Side-chain replacements in a minibinder against an actinomycete tail assembly chaperone

The surface covered by the binder, on a tail assembly chaperone from Actinomycetes, comprised several helices, short strands with their connecting loops, and an acidic C-terminal stretch. Nothing described here was made or assayed, and all structures and effects on binding are predictions.

Target sequence: MTHPTHNQPYGNQPYGSAGTEEAAPPAAAPAEAAPPAAAARPALLTAGQIMATDDRAYEDVPVPEWGGTVRVRSLTGTERDRFEQSLVGKNNQLRNENFRAKLAQLTLVDELGQLLFSKDQISALGRKSSAALARVVEVASKLSGLSEDDLEELEGE

Starting binder sequence: KKKIDEELKEIQKKYQKMLKKIKKKLKNADGDDKDDIKAIMEVRALRIAVKEMVRILLKNDDD

Structure prediction before any mutation:
Amino acid sequence: MTHPTHNQPYGNQPYGSAGTEEAAPPAAAPAEAAPPAAAARPALLTAGQIMATDDRAYEDVPVPEWGGTVRVRSLTGTERDRFEQSLVGKNNQLRNENFRAKLAQLTLVDELGQLLFSKDQISALGRKSSAALARVVEVASKLSGLSEDDLEELEGE
Amino acid sequence: KKKIDEELKEIQKKYQKMLKKIKKKLKNADGDDKDDIKAIMEVRALRIAVKEMVRILLKNDDD
Repeated sequence: MTHPTHNQPYGNQPYGSAGTEEAAPPAAAPAEAAPPAAAARPALLTAGQIMATDDRAYEDVPVPEWGGTVRVRSLTGTERDRFEQSLVGKNNQLRNENFRAKLAQLTLVDELGQLLFSKDQISALGRKSSAALARVVEVASKLSGLSEDDLEELEGE
Repeated sequence: KKKIDEELKEIQKKYQKMLKKIKKKLKNADGDDKDDIKAIMEVRALRIAVKEMVRILLKNDDD
């Protein structure tokens, strides 16, 4: 099984000579035909395909209070679980303290997708403009699906 | 702000009610899966409550 796709050749000649005689072009089409996935590729993904995909959403958000634009990313499932759990205190009391800073810390990234802030900086970030944090958090919430809802999910169960 | 506090209190009550329903539904359950099922249902309840809390807070605090 070799690889695909573009019929490149390489390097040994600019072009023409390479292929002709080694003659038969290798494989045609893509790849070795993996046996058709069951249904001829019914769109089921493998674990490897899932893990190779960058499935984060990103959006650049102007923040005038900070004099520029920041990049906001969606949460992973783990990050969302942790964020939600961080809003529960003792006795299952919901606490919204610093929720904007907590969410901003998880979602503000640089141009390489790396976090701008560490967890230790959440308190300092919480001292920044609430309007600025709200701009960031509104986008983070949208990208991560945090604010839309079906509140009746448990009543049928 | 006072209206927001009332809405947050209602969300808290709804969250506690959901937790009580989970406990009641699993009260008679047997088996090793009980703790896992409880955790799943509690995560769903928390997610619902957090979504509503965030929605209310962002709606009213954008200023």

The starting binder, with two helices and 63 residues, could not be placed reliably on the target, so its contacts were unknown. Each variant was built on, and compared with, the best design so far.

1. Arg47→Pro altered the binder's second helix at a position with no established partners. The variant ranked worse, and its placement remained uncertain. Proline lacks a backbone amide hydrogen and may have disturbed the helix.

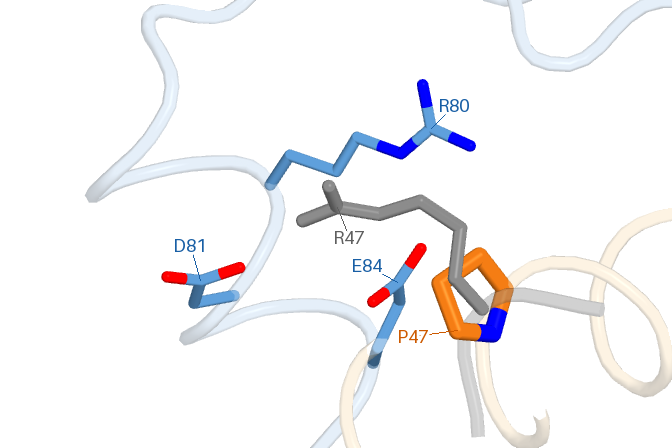
Arg47→Pro near target Arg80, Asp81 and Glu84, with the old side chain gray, the new one orange and target residues blue. Here and below, any dashes link polar atoms that lie close in one sampled model; the text counts only contacts that most of the models share.

2. Met53→Arg put a charge in place of a flexible nonpolar side chain in the second helix, again without known contacts. Predicted affinity fell. With no dependable binding mode, the cause could not be traced.

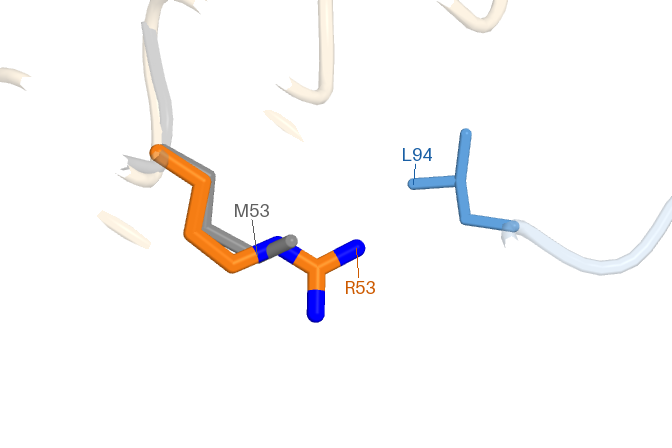
Met53→Arg near target Leu94, with the old binder superimposed on the new pose.

3. Tyr15→Met removed an aromatic ring, whose partners were undefined, from the first helix. This was a poorer predicted binder, still without a settled position. The ring may have offered a broad packing surface that methionine lacked.

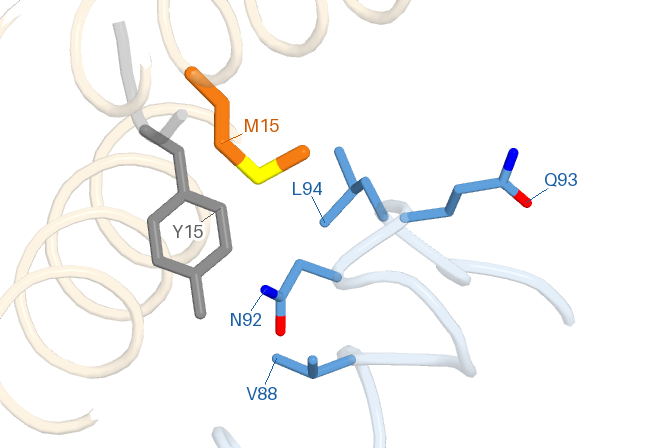
Tyr15→Met beside target Val88, Asn92, Gln93 and Leu94.

4. Met53→His/Arg55→His/Leu57→His/Asp62→Glu changed the end of the second helix and the tail, where contacts were likewise unassigned. The combination was predicted to be damaging. Docking stayed ambiguous, and no single replacement could be blamed.

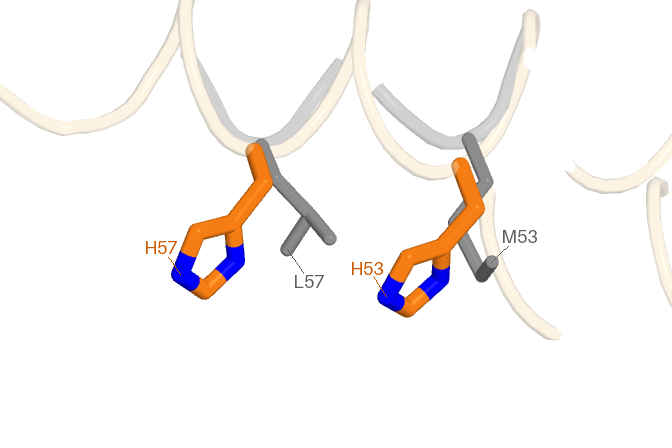
Met53→His and Leu57→His, with the old binder overlaid on the new pose and no target residue near enough to draw.

5. Arg44→Lys exchanged basic residues in the second helix, where the arginine had no identifiable partner. The ranking hardly moved. The lysine made no lasting contact with the target, and the starting design was retained.

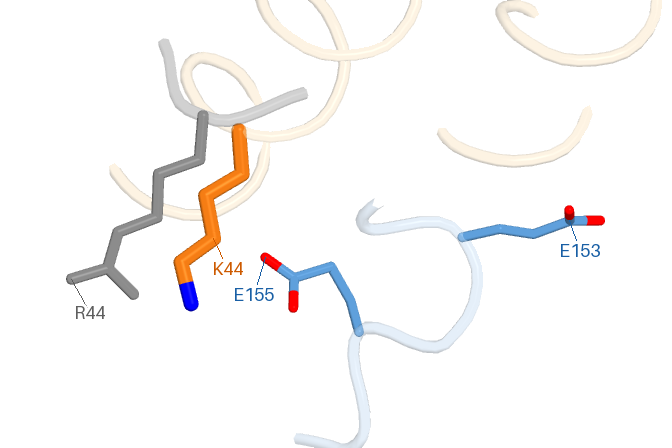
Arg44→Lys with target Glu153 and Glu155.

6. Leu57→Tyr enlarged a side chain of unknown contacts late in the second helix. Predicted affinity rose, and this became the best design so far. The binder now had a defined position, with Tyr57 lying against target Asn96, Phe99 and Arg100 and hydrogen-bonding to Asn96. The broad ring probably anchored the helix on this patch better than leucine could.

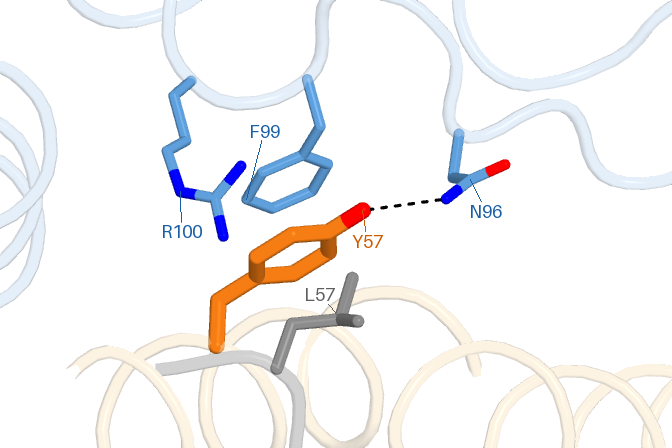
Leu57→Tyr beside target Asn96, Phe99 and Arg100.

7. Leu46→Ile reshaped a second-helix residue that rested on target Glu84, Gln85 and Val88. The variant ranked worse. Isoleucine no longer reached Gln85, and although binder Ala49 gained contact with target Leu94, binder Gln12, Tyr15 and Val50 lost their packing against Gln93, Asn92 and Leu87, respectively. Branching nearer the backbone may have shifted the seating of both helices.

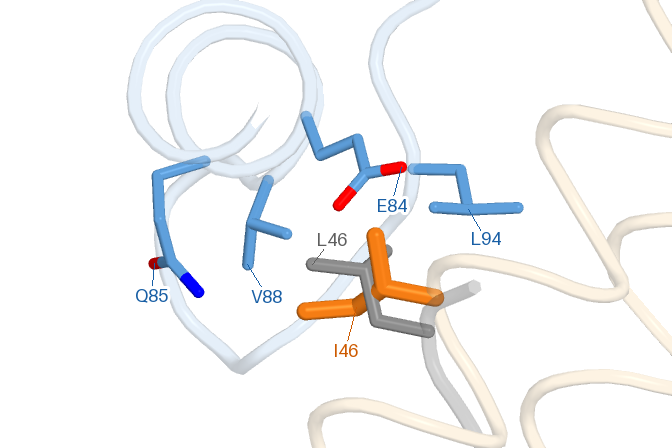
Leu46→Ile among target Glu84, Gln85, Val88 and Leu94.

8. Arg55→Asn shortened a second-helix residue that lay against target Ser147, hydrogen-bonded to its backbone and formed a salt bridge with Asp149. The replacement was predicted to be tolerated but was not kept. Asparagine only grazed Ser147, suggesting that the arginine's interactions contributed little, perhaps because water competed for them.

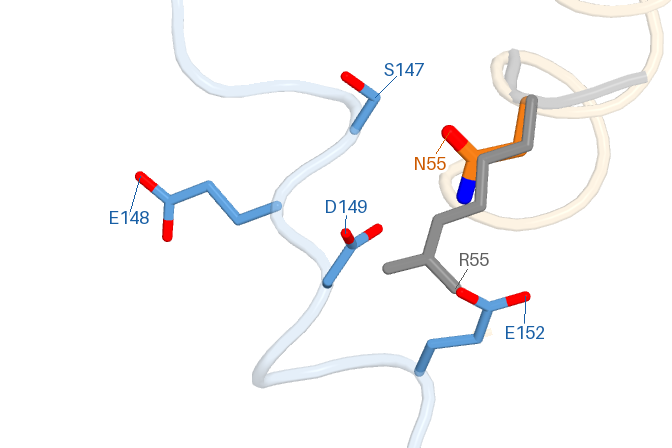
Arg55→Asn near target Ser147, Glu148, Asp149 and Glu152.

9. Asp61→Pro altered the binder's tail, where aspartate had brushed target Ser130 and Ala134. The result was a far better predicted binder and was carried forward. Proline itself made only light contact with those residues, Arg100 and Ala131. However, the backbone of binder Asn60 gained a hydrogen bond to target Arg100, and binder Gln12 bonded to the backbone of Asn92. Proline may have stiffened the tail in a useful conformation, while also removing a charge from beside small, neutral target residues.

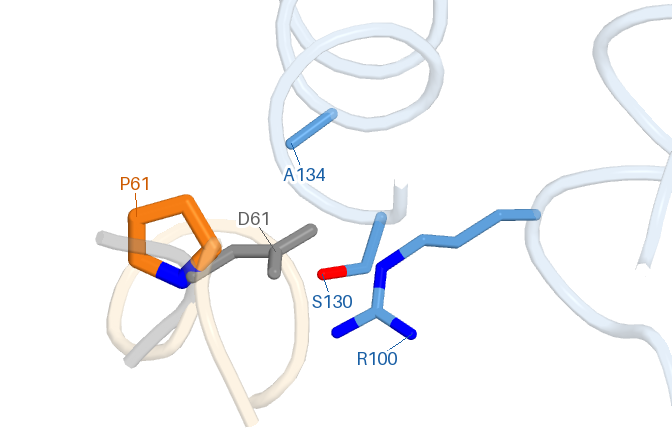
Asp61→Pro near target Arg100, Ser130 and Ala134.

10. Glu7→Asn/Leu8→Met/Val43→Lys/Asp62→Asn spanned both helices and the tail. Leu8 had rested on target Asn96 and Asp62 had skimmed Ser130 and Ala131, whereas Glu7 and Val43 had no persistent partners. The set was predicted to be advantageous, and all four replacements were kept. Lys43 formed a salt bridge with target Asp81, the other three behaved like their predecessors, and binder Met53 lost contact with Leu94. The salt bridge, or a more positive binder facing an acidic surface, could explain the gain, but neither was isolated.

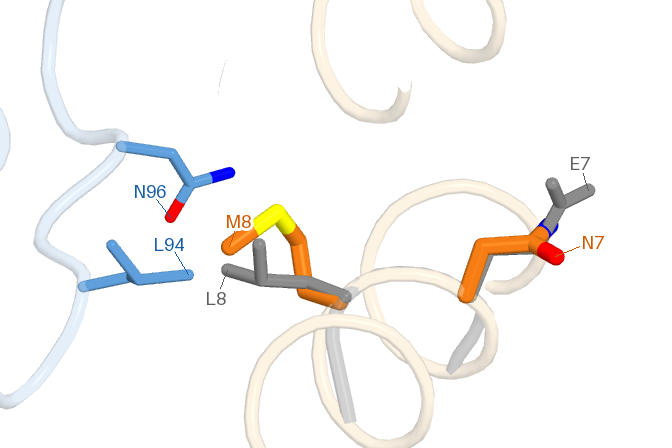
Leu8→Met and Glu7→Asn, with target Leu94 and Asn96.

11. Gln16→Ser trimmed a first-helix side chain that hydrogen-bonded to the backbone of target Asn91 and Asn92. Predicted affinity was essentially unchanged, and Gln16 stayed. Serine made no steady contact, and binder Lys51 also lost its interactions with Ser147 and Glu148. These polar contacts were apparently dispensable here.

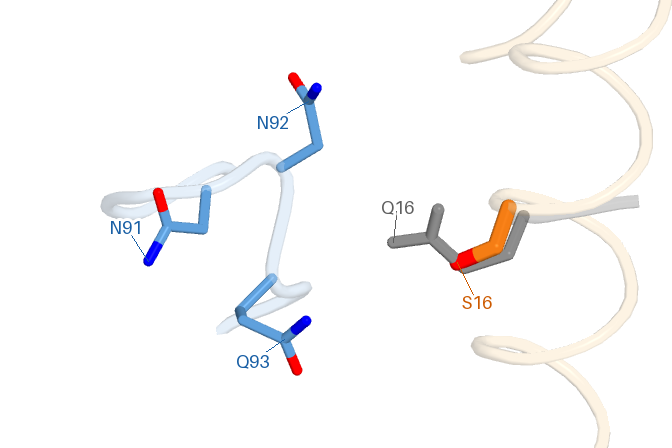
Gln16→Ser near target Asn91, Asn92 and Gln93.

12. Gln12→Arg/Lys21→Arg/Asp33→Asn/Tyr57→Phe included two residues with interface hydrogen bonds. Gln12 had bonded to the backbone of target Asn92 and Leu94 and touched Gln93, while Tyr57 had bonded to Asn96 and lain against Phe99 and Arg100. Lys21 only grazed Glu157, and Asp33, in a loop, had no partner. The variant ranked about the same and was set aside. Arg12 bonded to Asn96 and the Leu94 backbone, Phe57 kept the ring packing, and Arg21 and Asn33 were unengaged. Binder Lys51 gained a salt bridge with Asp149, while Gln16 lost its bond to Asn91. The ring at position 57 seemed to matter more than its hydroxyl, although compensation was possible.

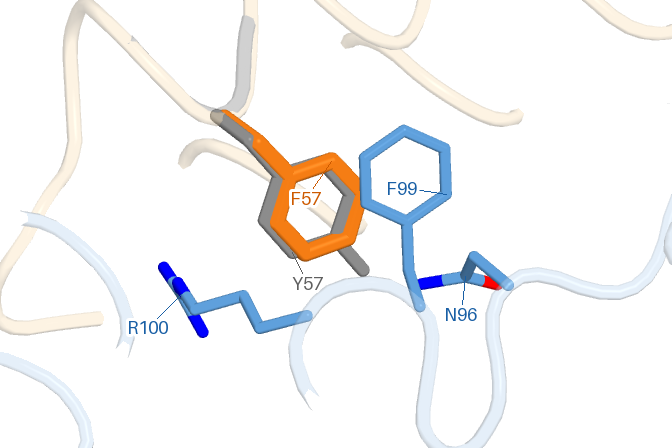
Tyr57→Phe beside target Asn96, Phe99 and Arg100.

13. Arg55→Lys preserved the charge of a residue that now touched target Ser147 and hydrogen-bonded to the backbone of Ser147 and Glu148. The variant was neither a better nor a poorer predicted binder. Lysine stayed against Ser147 and traded the hydrogen bonds for a salt bridge with Asp149. As with asparagine, the position appeared permissive, and arginine remained.

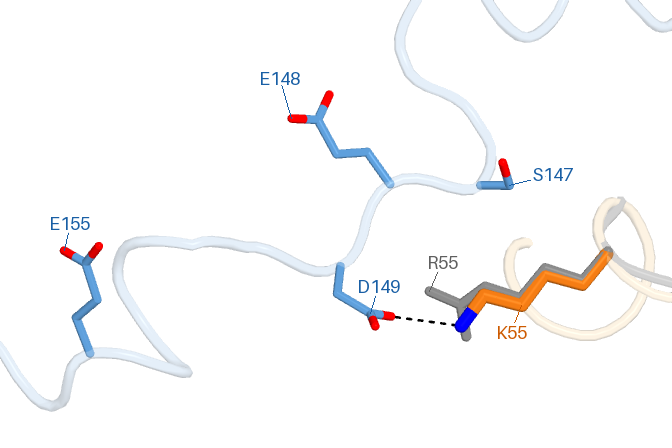
Arg55→Lys near target Ser147, Glu148, Asp149 and Glu155.

14. Val50→Thr/Arg55→Lys/Tyr57→Phe/Asp63→Glu joined two earlier replacements to changes at Val50, which sat against target Glu84 and Leu87, and Asp63, whose backbone bonded to Arg100. The combination was predicted to be tolerated, without displacing the best design so far. Thr50 and Glu63 preserved those contacts, and Lys55 and Phe57 behaved as before. Binder Met8 and Met53 gained contact with target Leu94, and the Pro61 backbone bonded to Ser130. Largely conserved side-chain shapes probably kept the fit intact.

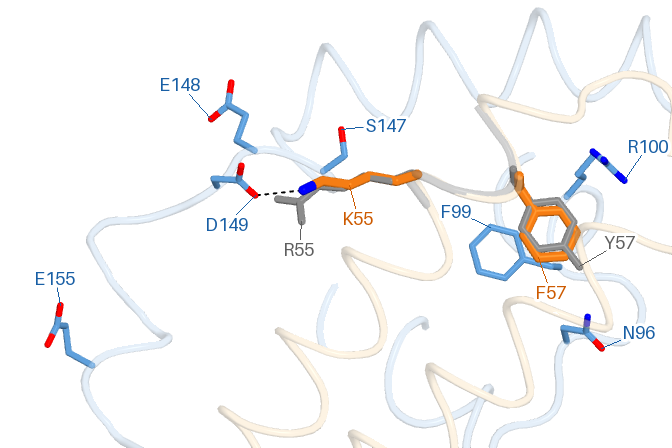
Tyr57→Phe and Arg55→Lys, with target Asn96, Phe99, Arg100, Ser147, Glu148, Asp149 and Glu155.

15. Lys21→Arg, this time alone, changed a first-helix residue in glancing contact with target Glu157. The ranking held steady, and lysine was retained. Arginine found no stable partner, consistent with a peripheral position, although binder Tyr57 gained a hydrogen bond to the Asn96 backbone.

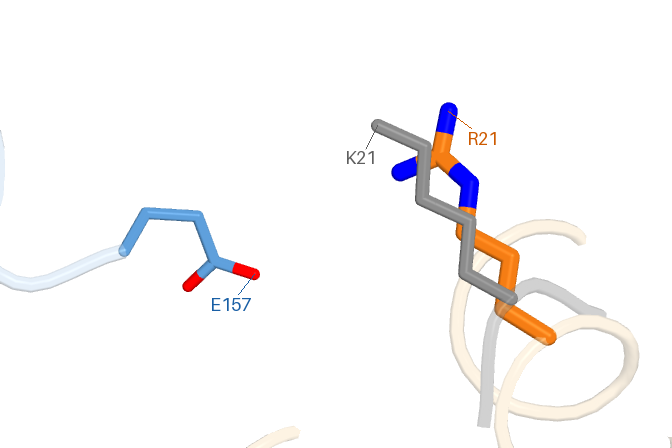
Lys21→Arg with target Glu157.

16. Met8→Ser/Lys25→Asn/Lys43→Asn/Ala49→Met affected both helices. Met8 had lain against target Asn96, Lys43 had paired with Asp81, Ala49 had lightly touched Leu94, and Lys25 had no partner. Predicted affinity fell sharply, and the binder could no longer be positioned reliably. Lost packing, lost positive charge or crowding at position 49 might each have contributed.

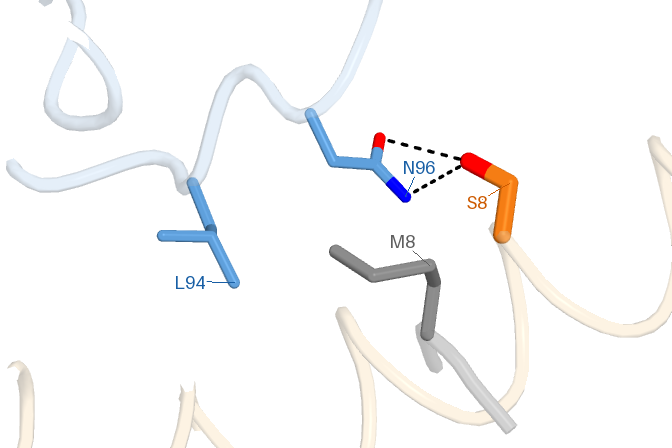
Met8→Ser near target Leu94 and Asn96.

17. Gln12→Ile/Tyr15→Leu/Lys25→Tyr/Lys51→Ala changed the unengaged Lys25 and three interface residues. Gln12 and Tyr15 had contacted the target's Asn92–Leu94 segment. Lys51, though near the like-charged Arg80, had touched Ser147 and Leu151, bonded to the Glu148 backbone and paired with Asp150. The variant ranked far worse and had no well-defined binding mode. Weakening both helices' contacts at once was a plausible cause, but individual effects could not be separated.

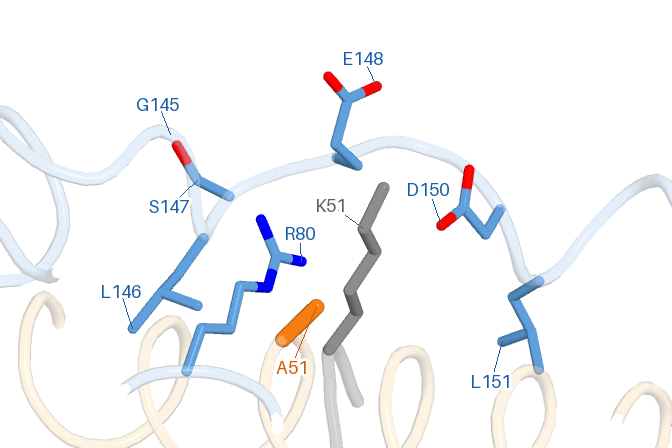
Lys51→Ala among target Arg80, Gly145, Leu146, Ser147, Glu148, Asp150 and Leu151.

The best design overall was variant 10, carrying Glu7→Asn/Leu8→Met/Val43→Lys/Leu57→Tyr/Asp61→Pro/Asp62→Asn. It ranked far better than the start and had a confidently predicted interface.

Final binder sequence: KKKIDENMKEIQKKYQKMLKKIKKKLKNADGDDKDDIKAIMEKRALRIAVKEMVRIYLKNPND

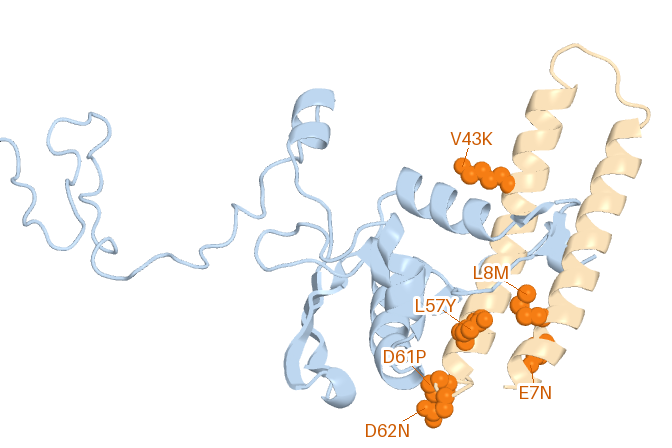
The final complex, with the target pale blue, the binder pale orange and side chains differing from the start as orange spheres.

For this target, the predictions favored a second helix with a nonpolar binding face. Leu46, Val50, Met53, Val54 and Leu58 covered a track running from target Val88 and Leu87 past Phe99 to Val137, while Ile48 met Leu151 and Leu154. The clearest individual preferences were a large aromatic ring at position 57, against Phe99 and Arg100, and proline at 61. Basic residues at 43, 47 and 51 complemented target Asp81, Glu84 and Asp150, and on the first helix a long hydrogen-bond donor at 12 and tyrosine at 15 engaged Asn92–Leu94, although these roles rested partly on modelled contacts and grouped replacements. Positions 16, 21 and 55 tolerated the alternatives tried. The predictions argued against isoleucine at 46 and against stripping several packing and basic side chains together, and, with less structural evidence, against proline at 47, arginine at 53 and methionine at 15.